User: The site's most distinctive residue is an arginine on a strand, a positive charge followed in sequence by valine and leucine. It belongs to a PepSY domain-containing protein from Hymenobacter, and the binder is a nanobody. Both are numbered sequentially along these chains.
Target: MSSIPSRQPASTAAAASTEAQARAAVVRFVMQQPNAALYQLDSARVLEVDDHWQILVPRTDWAGRMPNKAAFDVDKQTGAVSPLAVK
Starting nanobody: QVQLVESGGGLVQAGGSLRLSCTASGRTFDDYVVAWFRQAPGKERDRVSAITWITGRTWYHDSVKGRFTISRDNAKNTVYLQMNSLKPEDTAVYYCAARHWGSTSSDSAYAYWGQGTQVTVSS

This is the structural model for those sequences.
Amino acid sequence: MSSIPSRQPASTAAAASTEAQARAAVVRFVMQQPNAALYQLDSARVLEVDDHWQILVPRTDWAGRMPNKAAFDVDKQTGAVSPLAVK
Amino acid sequence: QVQLVESGGGLVQAGGSLRLSCTASGRTFDDYVVAWFRQAPGKERDRVSAITWITGRTWYHDSVKGRFTISRDNAKNTVYLQMNSLKPEDTAVYYCAARHWGSTSSDSAYAYWGQGTQVTVSS
């Protein structure tokens, strides 16, 4: 007899089918970072790219450089957030 | 505002290759999407490929996937379209165009356009 219950399937990661859902996903991701306060989340720009969103968020500590925004990819179906390299 | 200038068009035999260039001047590409469109006589203008300047995310029309590659060179403010395995149906005027992030994703959002460069693929 197993005393360990079957692992419940993890709930499906919340879809990010709307811009608002994509922004919320990036906010949650950034707020887990130790430097979250540097991200100007209210100034984020959102781009729809096929089945993904890309979101640019200005960083206060990057003012005056090029590029001056952090970038994130959000999968519409899974809501997964991945930071992107900017060059 | 940004100014876009295309180059690299010409006449090529089917199966051949061409590389188009789109050089930007004026405002930076930091927050732009750059796309190549094409228009053949009697047809609507279609988006062939697009690239996000800062993140390098690409998009391709199904008719060119595997044959065309869009890329960018940030140091030269230039976007390229490498066109391989060219077919007569690729014959068109090719335009470079740009839009800002945060606009709609429709073709009408592209506000900045080059003059166009002719590509002719002979059989």
């Amino acid at each position: 007899m197993s005393s360990i219950p079957s692992r419940q399937p993890a709930s499906t990661a919340a879809a990010a089918s709307t811009e608002a859902q994509a922004r919320a996903a990036v906010v949650r991701f950034v707020m887990q970072q130790p430097n979250a306060a540097l991200y100007q989340l209210d100034s984020a720009r959102v781009l729809e790219v096929d089945d993904h969103w890309q979101i640019l968020v200005p960083r206060t500590d990057w003012a005056g450089r090029m590029p001056n925004k952090a970038a994130f990819d959000v999968d519409k179906q899974t809501g997964a957030v991945s930071p992107l390299a900017v060059k | 505002q940004v100014q876009l200038v295309e180059s690299g068009g010409g006449l090529v035999q089917a199966g051949g290759s061409l590389r188009l260039s789109c050089t930007a001047s004026g405002r930076t590409f930091d927050d732009y999407v750059v796309a190549w469109f094409r228009q053949a006589p009697g047809k609507e203008r279609d988006r062939v490929s697009a690239i996000t300047w800062i993140t390098g995310r690409t998009w391709y029309h199904d008719s060119v996937k595997g044959r065309f590659t869009i890329s960018r060179d940030n140091a030269k403010n230039t976007v390229y379209l490498q066109m391989n395995s060219l077919k007569p149906e690729d014959t068109a005027v090719y335009y470079c165009a740009a839009r800002h992030w945060g606009s709609t994703s429709s073709d009408s959002a592209y506000a900045y356009w080059g003059q166009g460069t002719q590509v002719t693929v002979s059989s």
How does the nanobody meet that arginine?

Reply: The arginine is the target's R45. In the starting model, the binder's D31 in CDR1 forms a salt bridge with it, and W101 in CDR3 packs on R45, L47, Q54, I55 and L56. In CDR2, I54 packs on the target's L56, P67 and V86. Structures and outcomes alike are computed from modelled complexes of target and binder; nothing here is measured.

User: Take Y32L in CDR1 with H100D and S106Y in CDR3. Only H100 comes near the target, lightly touching R45. What happens?

Reply: The variant ranks worse, so the starting nanobody stays the working design. None of the three new side chains is placed reliably. The old contacts were slight or absent, so they don't explain the result, and the three substitutions can't be separated.

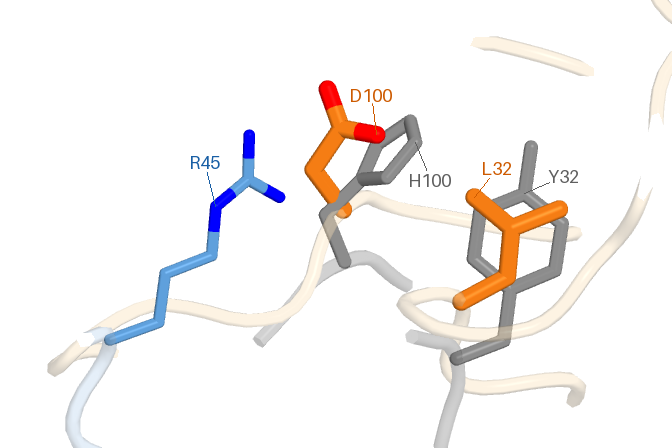
Y32L and H100D in close-up, with the old side chains gray, the new ones orange and the target's R45 blue. Here and below, any dashes link polar atoms that lie close in one sampled model; some don't hold up in repeat predictions, and the text doesn't count them.

User: What about T52I and T58P in CDR2, joined by W101F in CDR3? T52 hydrogen-bonds to the target's Q54, while T58 has no steady contact.

Reply: The predicted effect is negative, and the working design is unchanged. The model gives no dependable position for the new residues. Isoleucine's side chain can't hydrogen-bond, so the lost link to Q54 may contribute, but W101F and T58P changed at the same time.

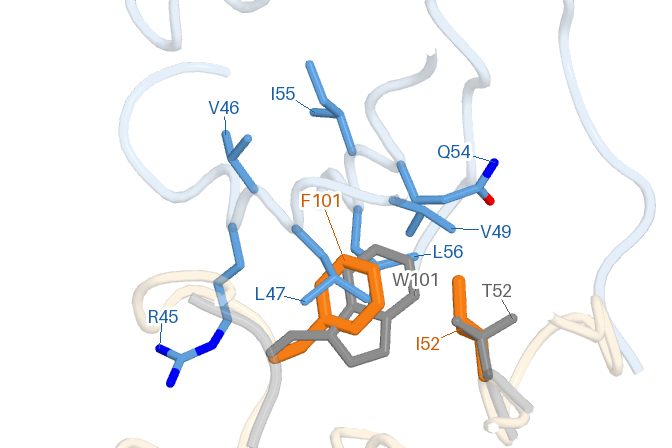
W101F and T52I beside the target's R45, V46, L47, V49, Q54, I55 and L56.

User: Then try T52I alone, still on the starting nanobody.

Reply: Alone, it is still predicted to diminish binding, and it isn't carried forward. T52 had a hydrogen bond to the target's Q54. I52 trades that polar group for a greasy one, a likely cost in this background, although the new side chain's position is uncertain.

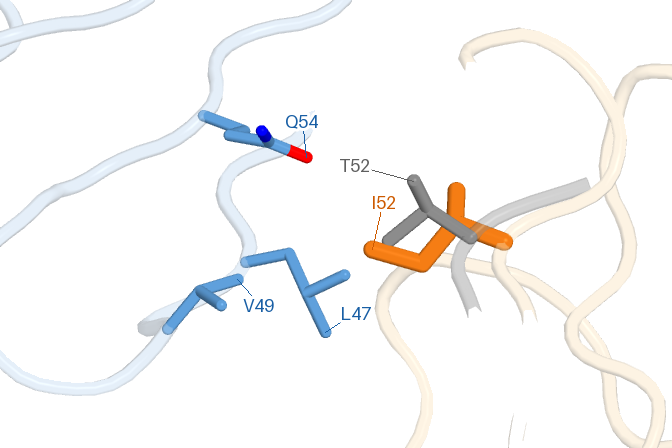
T52I beside the target's L47, V49 and Q54.

User: R99K looks milder. R99 is in CDR3, grazing the target's L47, and both side chains are positively charged.

Reply: Mild or not, this variant ranks worse, and the working design keeps R99. With so little contact before and no trustworthy placement after, the interface doesn't show why.

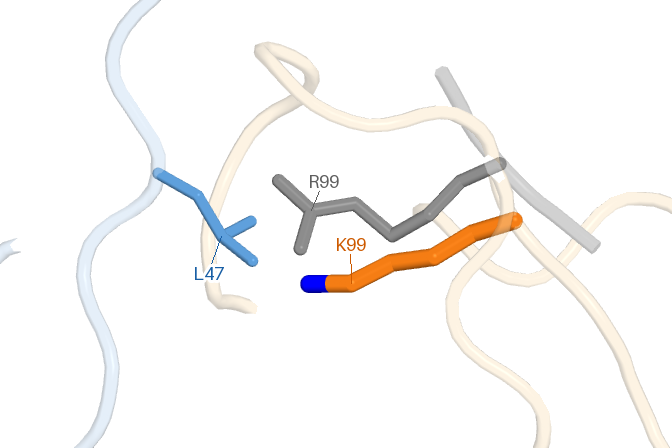
R99K beside the target's L47.

User: Next is T52I with W101F and S106Y, pairing the CDR2 substitution with two in CDR3.

Reply: Binding is predicted to weaken, so all three are set aside. T52's hydrogen bond to the target's Q54 and W101's broad packing are no longer confidently modelled, and Y106 isn't reliably placed either. T52I is unfavorable alone in this background, but the shares of the other two remain unknown.

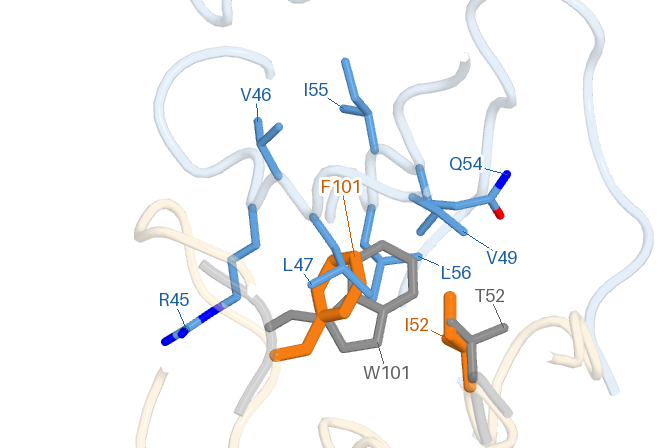
W101F and T52I beside the target's R45, V46, L47, V49, Q54, I55 and L56.

User: And if H100D replaces T52I in that set, giving H100D+W101F+S106Y, all in CDR3?

Reply: That ranks worse too, and the starting nanobody remains the working design. Aspartate is negative and the nearby R45 of the target is positive, yet no dependable new contact appears between them. The trio doesn't reveal which substitution matters.

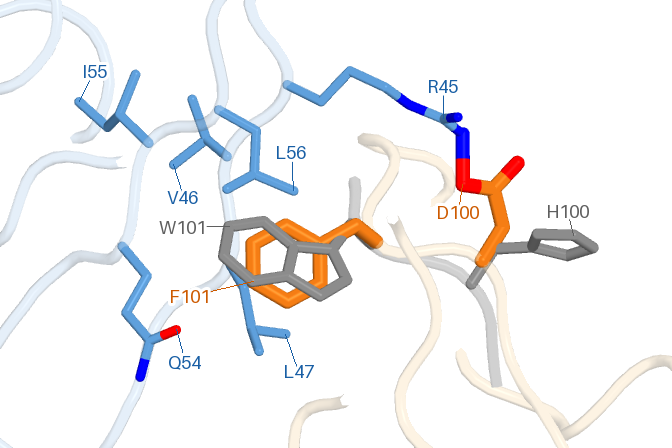
W101F and H100D beside the target's R45, V46, L47, Q54, I55 and L56.

User: Consider R57N in CDR2. R57 packs on the target's V49, H52 and Q54 and forms a salt bridge with D73.

Reply: The predicted loss is large, and R57 stays. Asparagine is shorter and uncharged, so it can't replace the salt bridge; that probably contributes. N57 has no confident placement of its own.

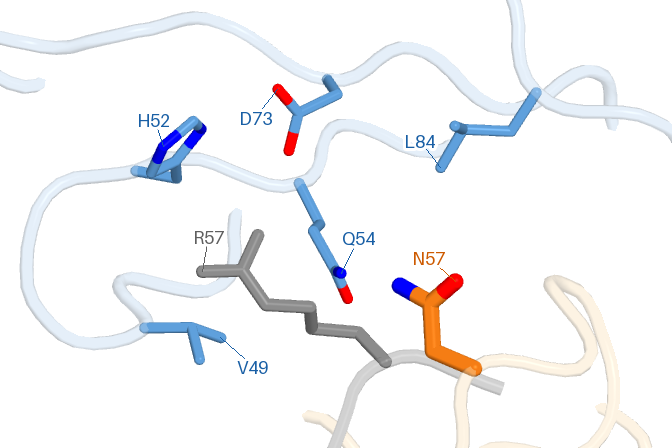
R57N beside the target's V49, H52, Q54, D73 and L84.

User: Now D31W, which changes the CDR1 residue that pairs with the target's R45.

Reply: This one ranks far worse, leaving the working design as it was. Tryptophan is large and aromatic but carries no negative charge, so losing the salt bridge to R45 is a plausible cause. The model doesn't settle where W31 would go.

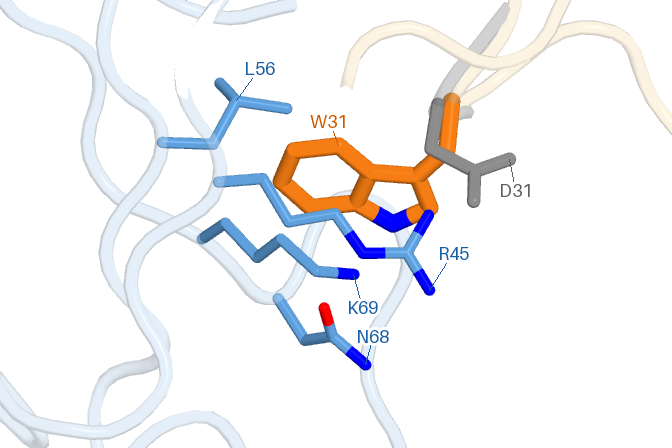
D31W laid onto the earlier design's pose, beside the target's R45, L56, N68 and K69.

User: How about W101F+S106Y+D107L, all in CDR3? In the working design, neither S106 nor D107 has a steady target contact.

Reply: The predicted effect is positive, and this variant becomes the working design. F101 still packs on the target's R45, L47, Q54 and L56, adds V46, and its backbone hydrogen-bonds to R45. Phenylalanine is smaller but still aromatic, which may be why it keeps most of that surface. Y106 and L107 show no steady contact here. Elsewhere, the binder's D30 gains contact with K69, while T28 loses its packing on M66. The gain belongs to the trio, not to any one member.

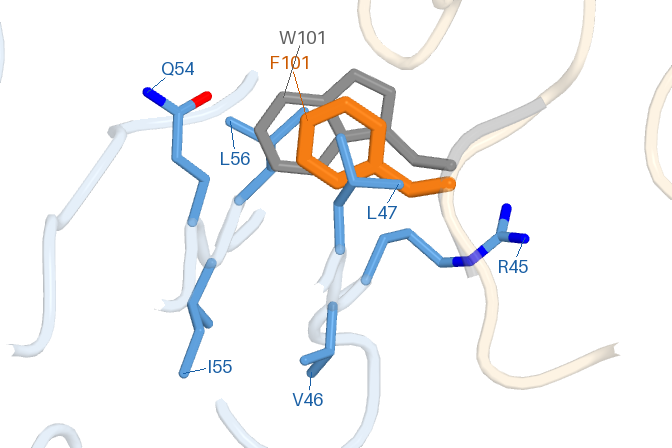
W101F beside the target's R45, V46, L47, Q54, I55 and L56.

User: Does R99K behave differently on this new background?

Reply: It still ranks worse, so R99 is retained. K99 touches the target's L47 as lightly as R99 did. The binder's T55 loses its packing on L84, but whether that accounts for the drop is unclear.

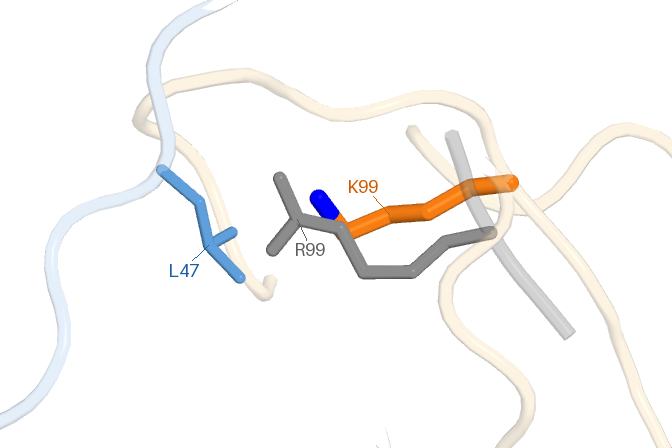
R99K, on the background carrying F101, beside the target's L47.

User: Let's change I54V and W59N in CDR2 together with G102M in CDR3. I54 packs on the target's L56, P67 and V86 and shares a backbone hydrogen bond with K87. W59 grazes D50, and G102 bonds backbone to backbone with V46.

Reply: Binding is predicted to drop sharply, and nothing is carried forward. None of the new residues has a dependable pose. Valine is smaller than isoleucine and may fill the greasy patch less well, but the other two substitutions could matter as much.

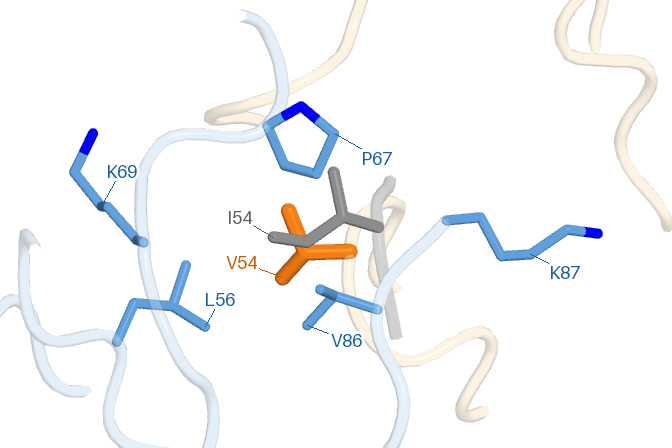
I54V laid onto the earlier design's pose, beside the target's L56, P67, K69, V86 and K87.

User: What does H100D do by itself? H100 still only grazes the target's R45.

Reply: It ranks far worse, and the working design keeps H100. Opposite charge alone evidently doesn't make aspartate suitable here. The model shows no reliable D100 contact, and H100's slight touch is too little to explain so large a loss.

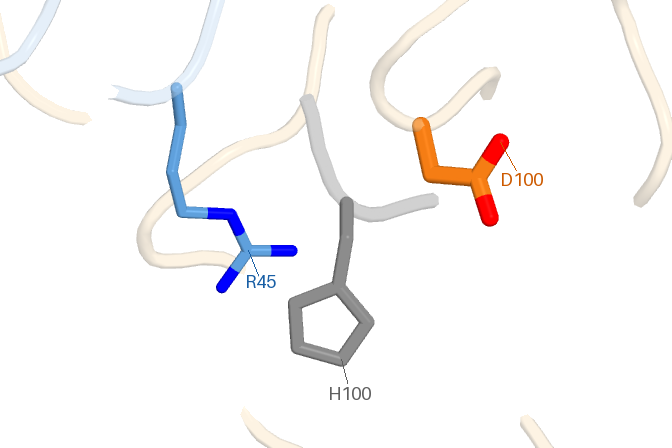
H100D beside the target's R45.

User: Try F29D in CDR1 with T52I in CDR2. F29 lightly touches the target's M66; T52 lightly touches L47 and Q54.

Reply: The pair is predicted to boost binding strongly and becomes the working design. D29 forms salt bridges with the target's R45 and K69, a natural match of charges. I52 now packs on L47 and Q54. W59 gains a hydrogen bond to D50, while D30 loses its bond to K69's backbone and F101 its backbone bond to R45. T52I was unfavorable alone on the starting nanobody, so background matters, and the pair doesn't divide the credit.

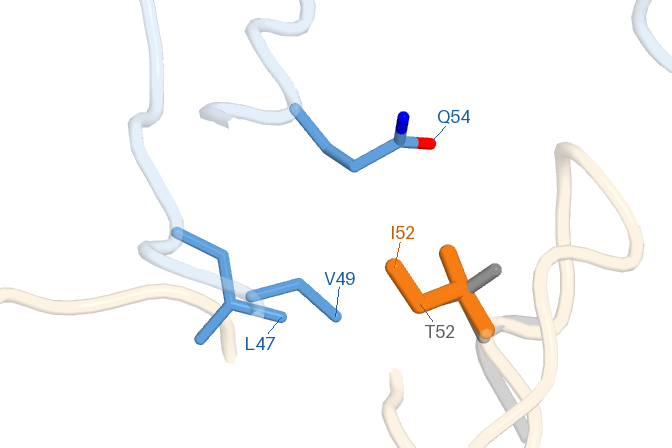
T52I, made alongside F29D, beside the target's L47, V49 and Q54.

User: What follows from T28S in CDR1 plus I52L in CDR2? T28 only grazes the target's M66.

Reply: A large predicted loss follows, so T28 and I52 stay. S28 still grazes M66, but L52 packs on Q54 without L47. D29 also loses its salt bridge with R45, and R57 its packing on V49. Losing the charge pair may hurt, though neither substitution is isolated.

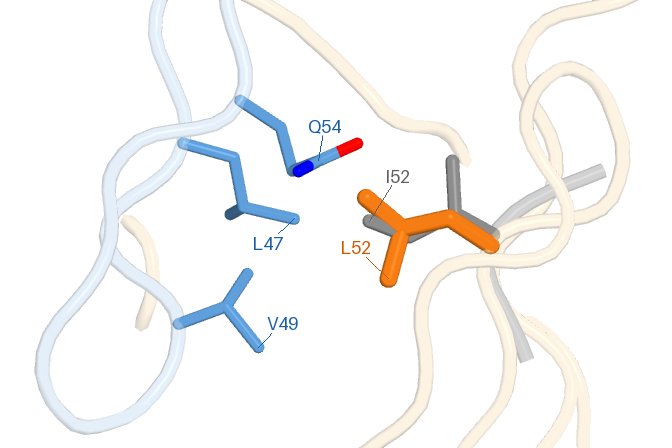
I52L beside the target's L47, V49 and Q54.

User: Y110F is in CDR3, at a position with no steady target contact. Does removing that hydroxyl matter?

Reply: It ranks far better and is carried into the working design. F110 doesn't touch the target either. Around it, the binder's R27 gains packing on M66 and T55 on Q54, while R57 loses its salt bridge with D73. These mixed shifts don't explain the size of the gain, but Y110F is the only substitution made.

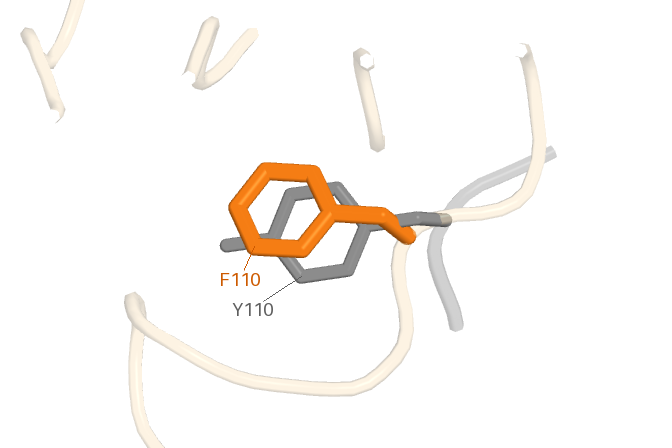
Y110F, with no target residue close enough to be drawn.

User: Next come R27P and D29G in CDR1 with T55H in CDR2. T55 hydrogen-bonds to the target's Q54 and packs on Q54 and L84.

Reply: The predicted effect is strongly negative, and all three are dropped. P27 loses the packing on M66, and G29, having no charged side chain, loses the salt bridges with R45 and K69. H55 keeps its bond to Q54 and packing on L84. Losing D29's charge is a reasonable suspect, but not an isolated one.

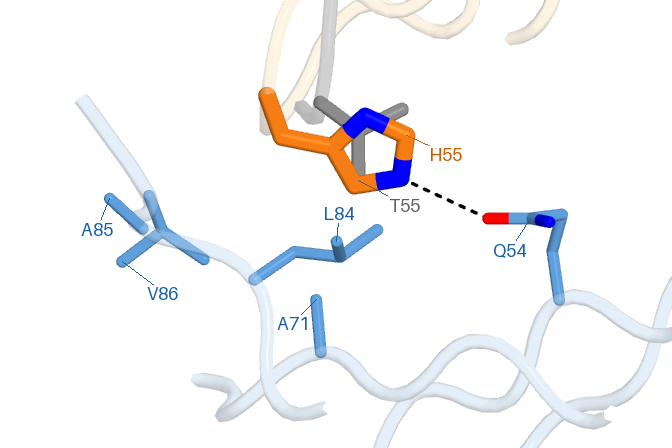
T55H beside the target's Q54, A71, L84, A85 and V86.

User: Now D29F in CDR1 with F101W and T104S in CDR3. T104 shares a backbone hydrogen bond with the target's E48.

Reply: This variant ranks far worse, leaving the working design intact. F29 can't form D29's salt bridges, a likely handicap. W101 still packs on R45, L47, Q54 and L56, and regains I55, so broad aromatic contact doesn't rescue the trio. S104 loses the backbone bond to E48. The separate contributions remain unresolved.

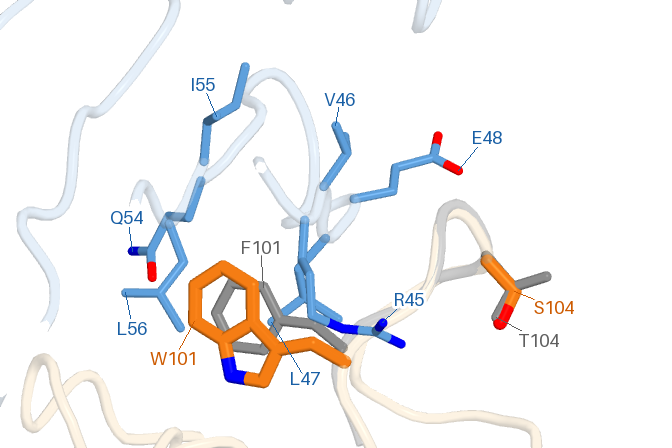
F101W and T104S beside the target's R45, V46, L47, E48, Q54, I55 and L56.

User: And I54M in CDR2? I54 packs on the target's L56, P67, K69 and V86.

Reply: It is predicted to diminish binding, so I54 stays. M54 keeps the backbone bond to K87 and most of the packing but loses P67. Methionine is longer and more flexible, perhaps a poorer fit. The binder's N74 also loses its hydrogen bond to K87's backbone.

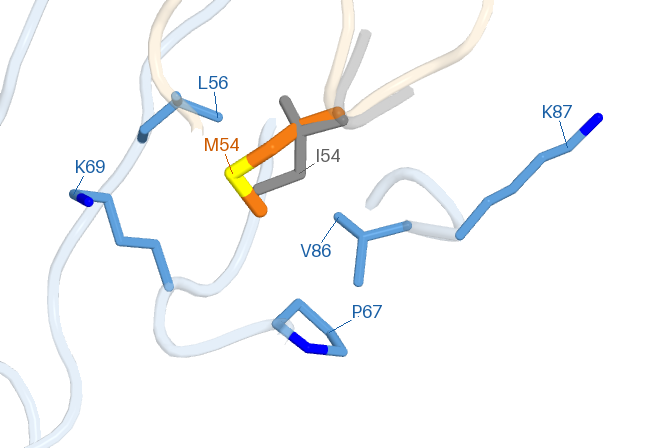
I54M beside the target's L56, P67, K69, V86 and K87.

User: Which design finishes best?

Reply: The one carrying F29D, T52I, W101F, S106Y, D107L and Y110F, which is predicted to bind far better than the starting nanobody.
Final design: QVQLVESGGGLVQAGGSLRLSCTASGRTDDDYVVAWFRQAPGKERDRVSAIIWITGRTWYHDSVKGRFTISRDNAKNTVYLQMNSLKPEDTAVYYCAARHFGSTSYLSAFAYWGQGTQVTVSS

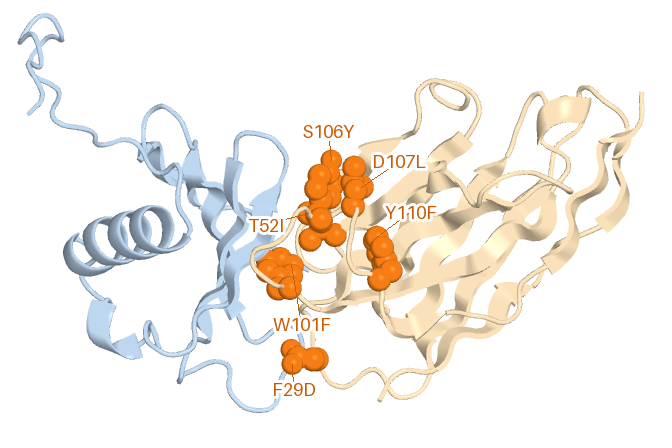
The whole complex, with the target pale blue, the binder pale orange and the side chains that differ from the start as orange spheres.

User: So what does this target want from a binder?

Reply: The predictions favor acidic side chains in CDR1 facing the target's R45 and K69. D31W is strongly unfavorable alone; D29's value is less certain, because it was always changed in company.

In CDR2, they favor isoleucine at 54 against L56, P67 and V86, and arginine at 57, which pairs with D50 in the final model. Isoleucine at 52 suits the later background, not the starting one.

In CDR3, an aromatic at 101 covers R45, L47, Q54 and L56, but the choice between phenylalanine and tryptophan is never isolated. In the final model, Y106 packs on L47, V49 and D50 and hydrogen-bonds to D50. F110 helps without touching the target, for reasons the contacts don't show.

The predictions advise against removing the charge at 31 or 57, placing aspartate at 100, or swapping R99 for lysine, which ranks worse in both backgrounds tried.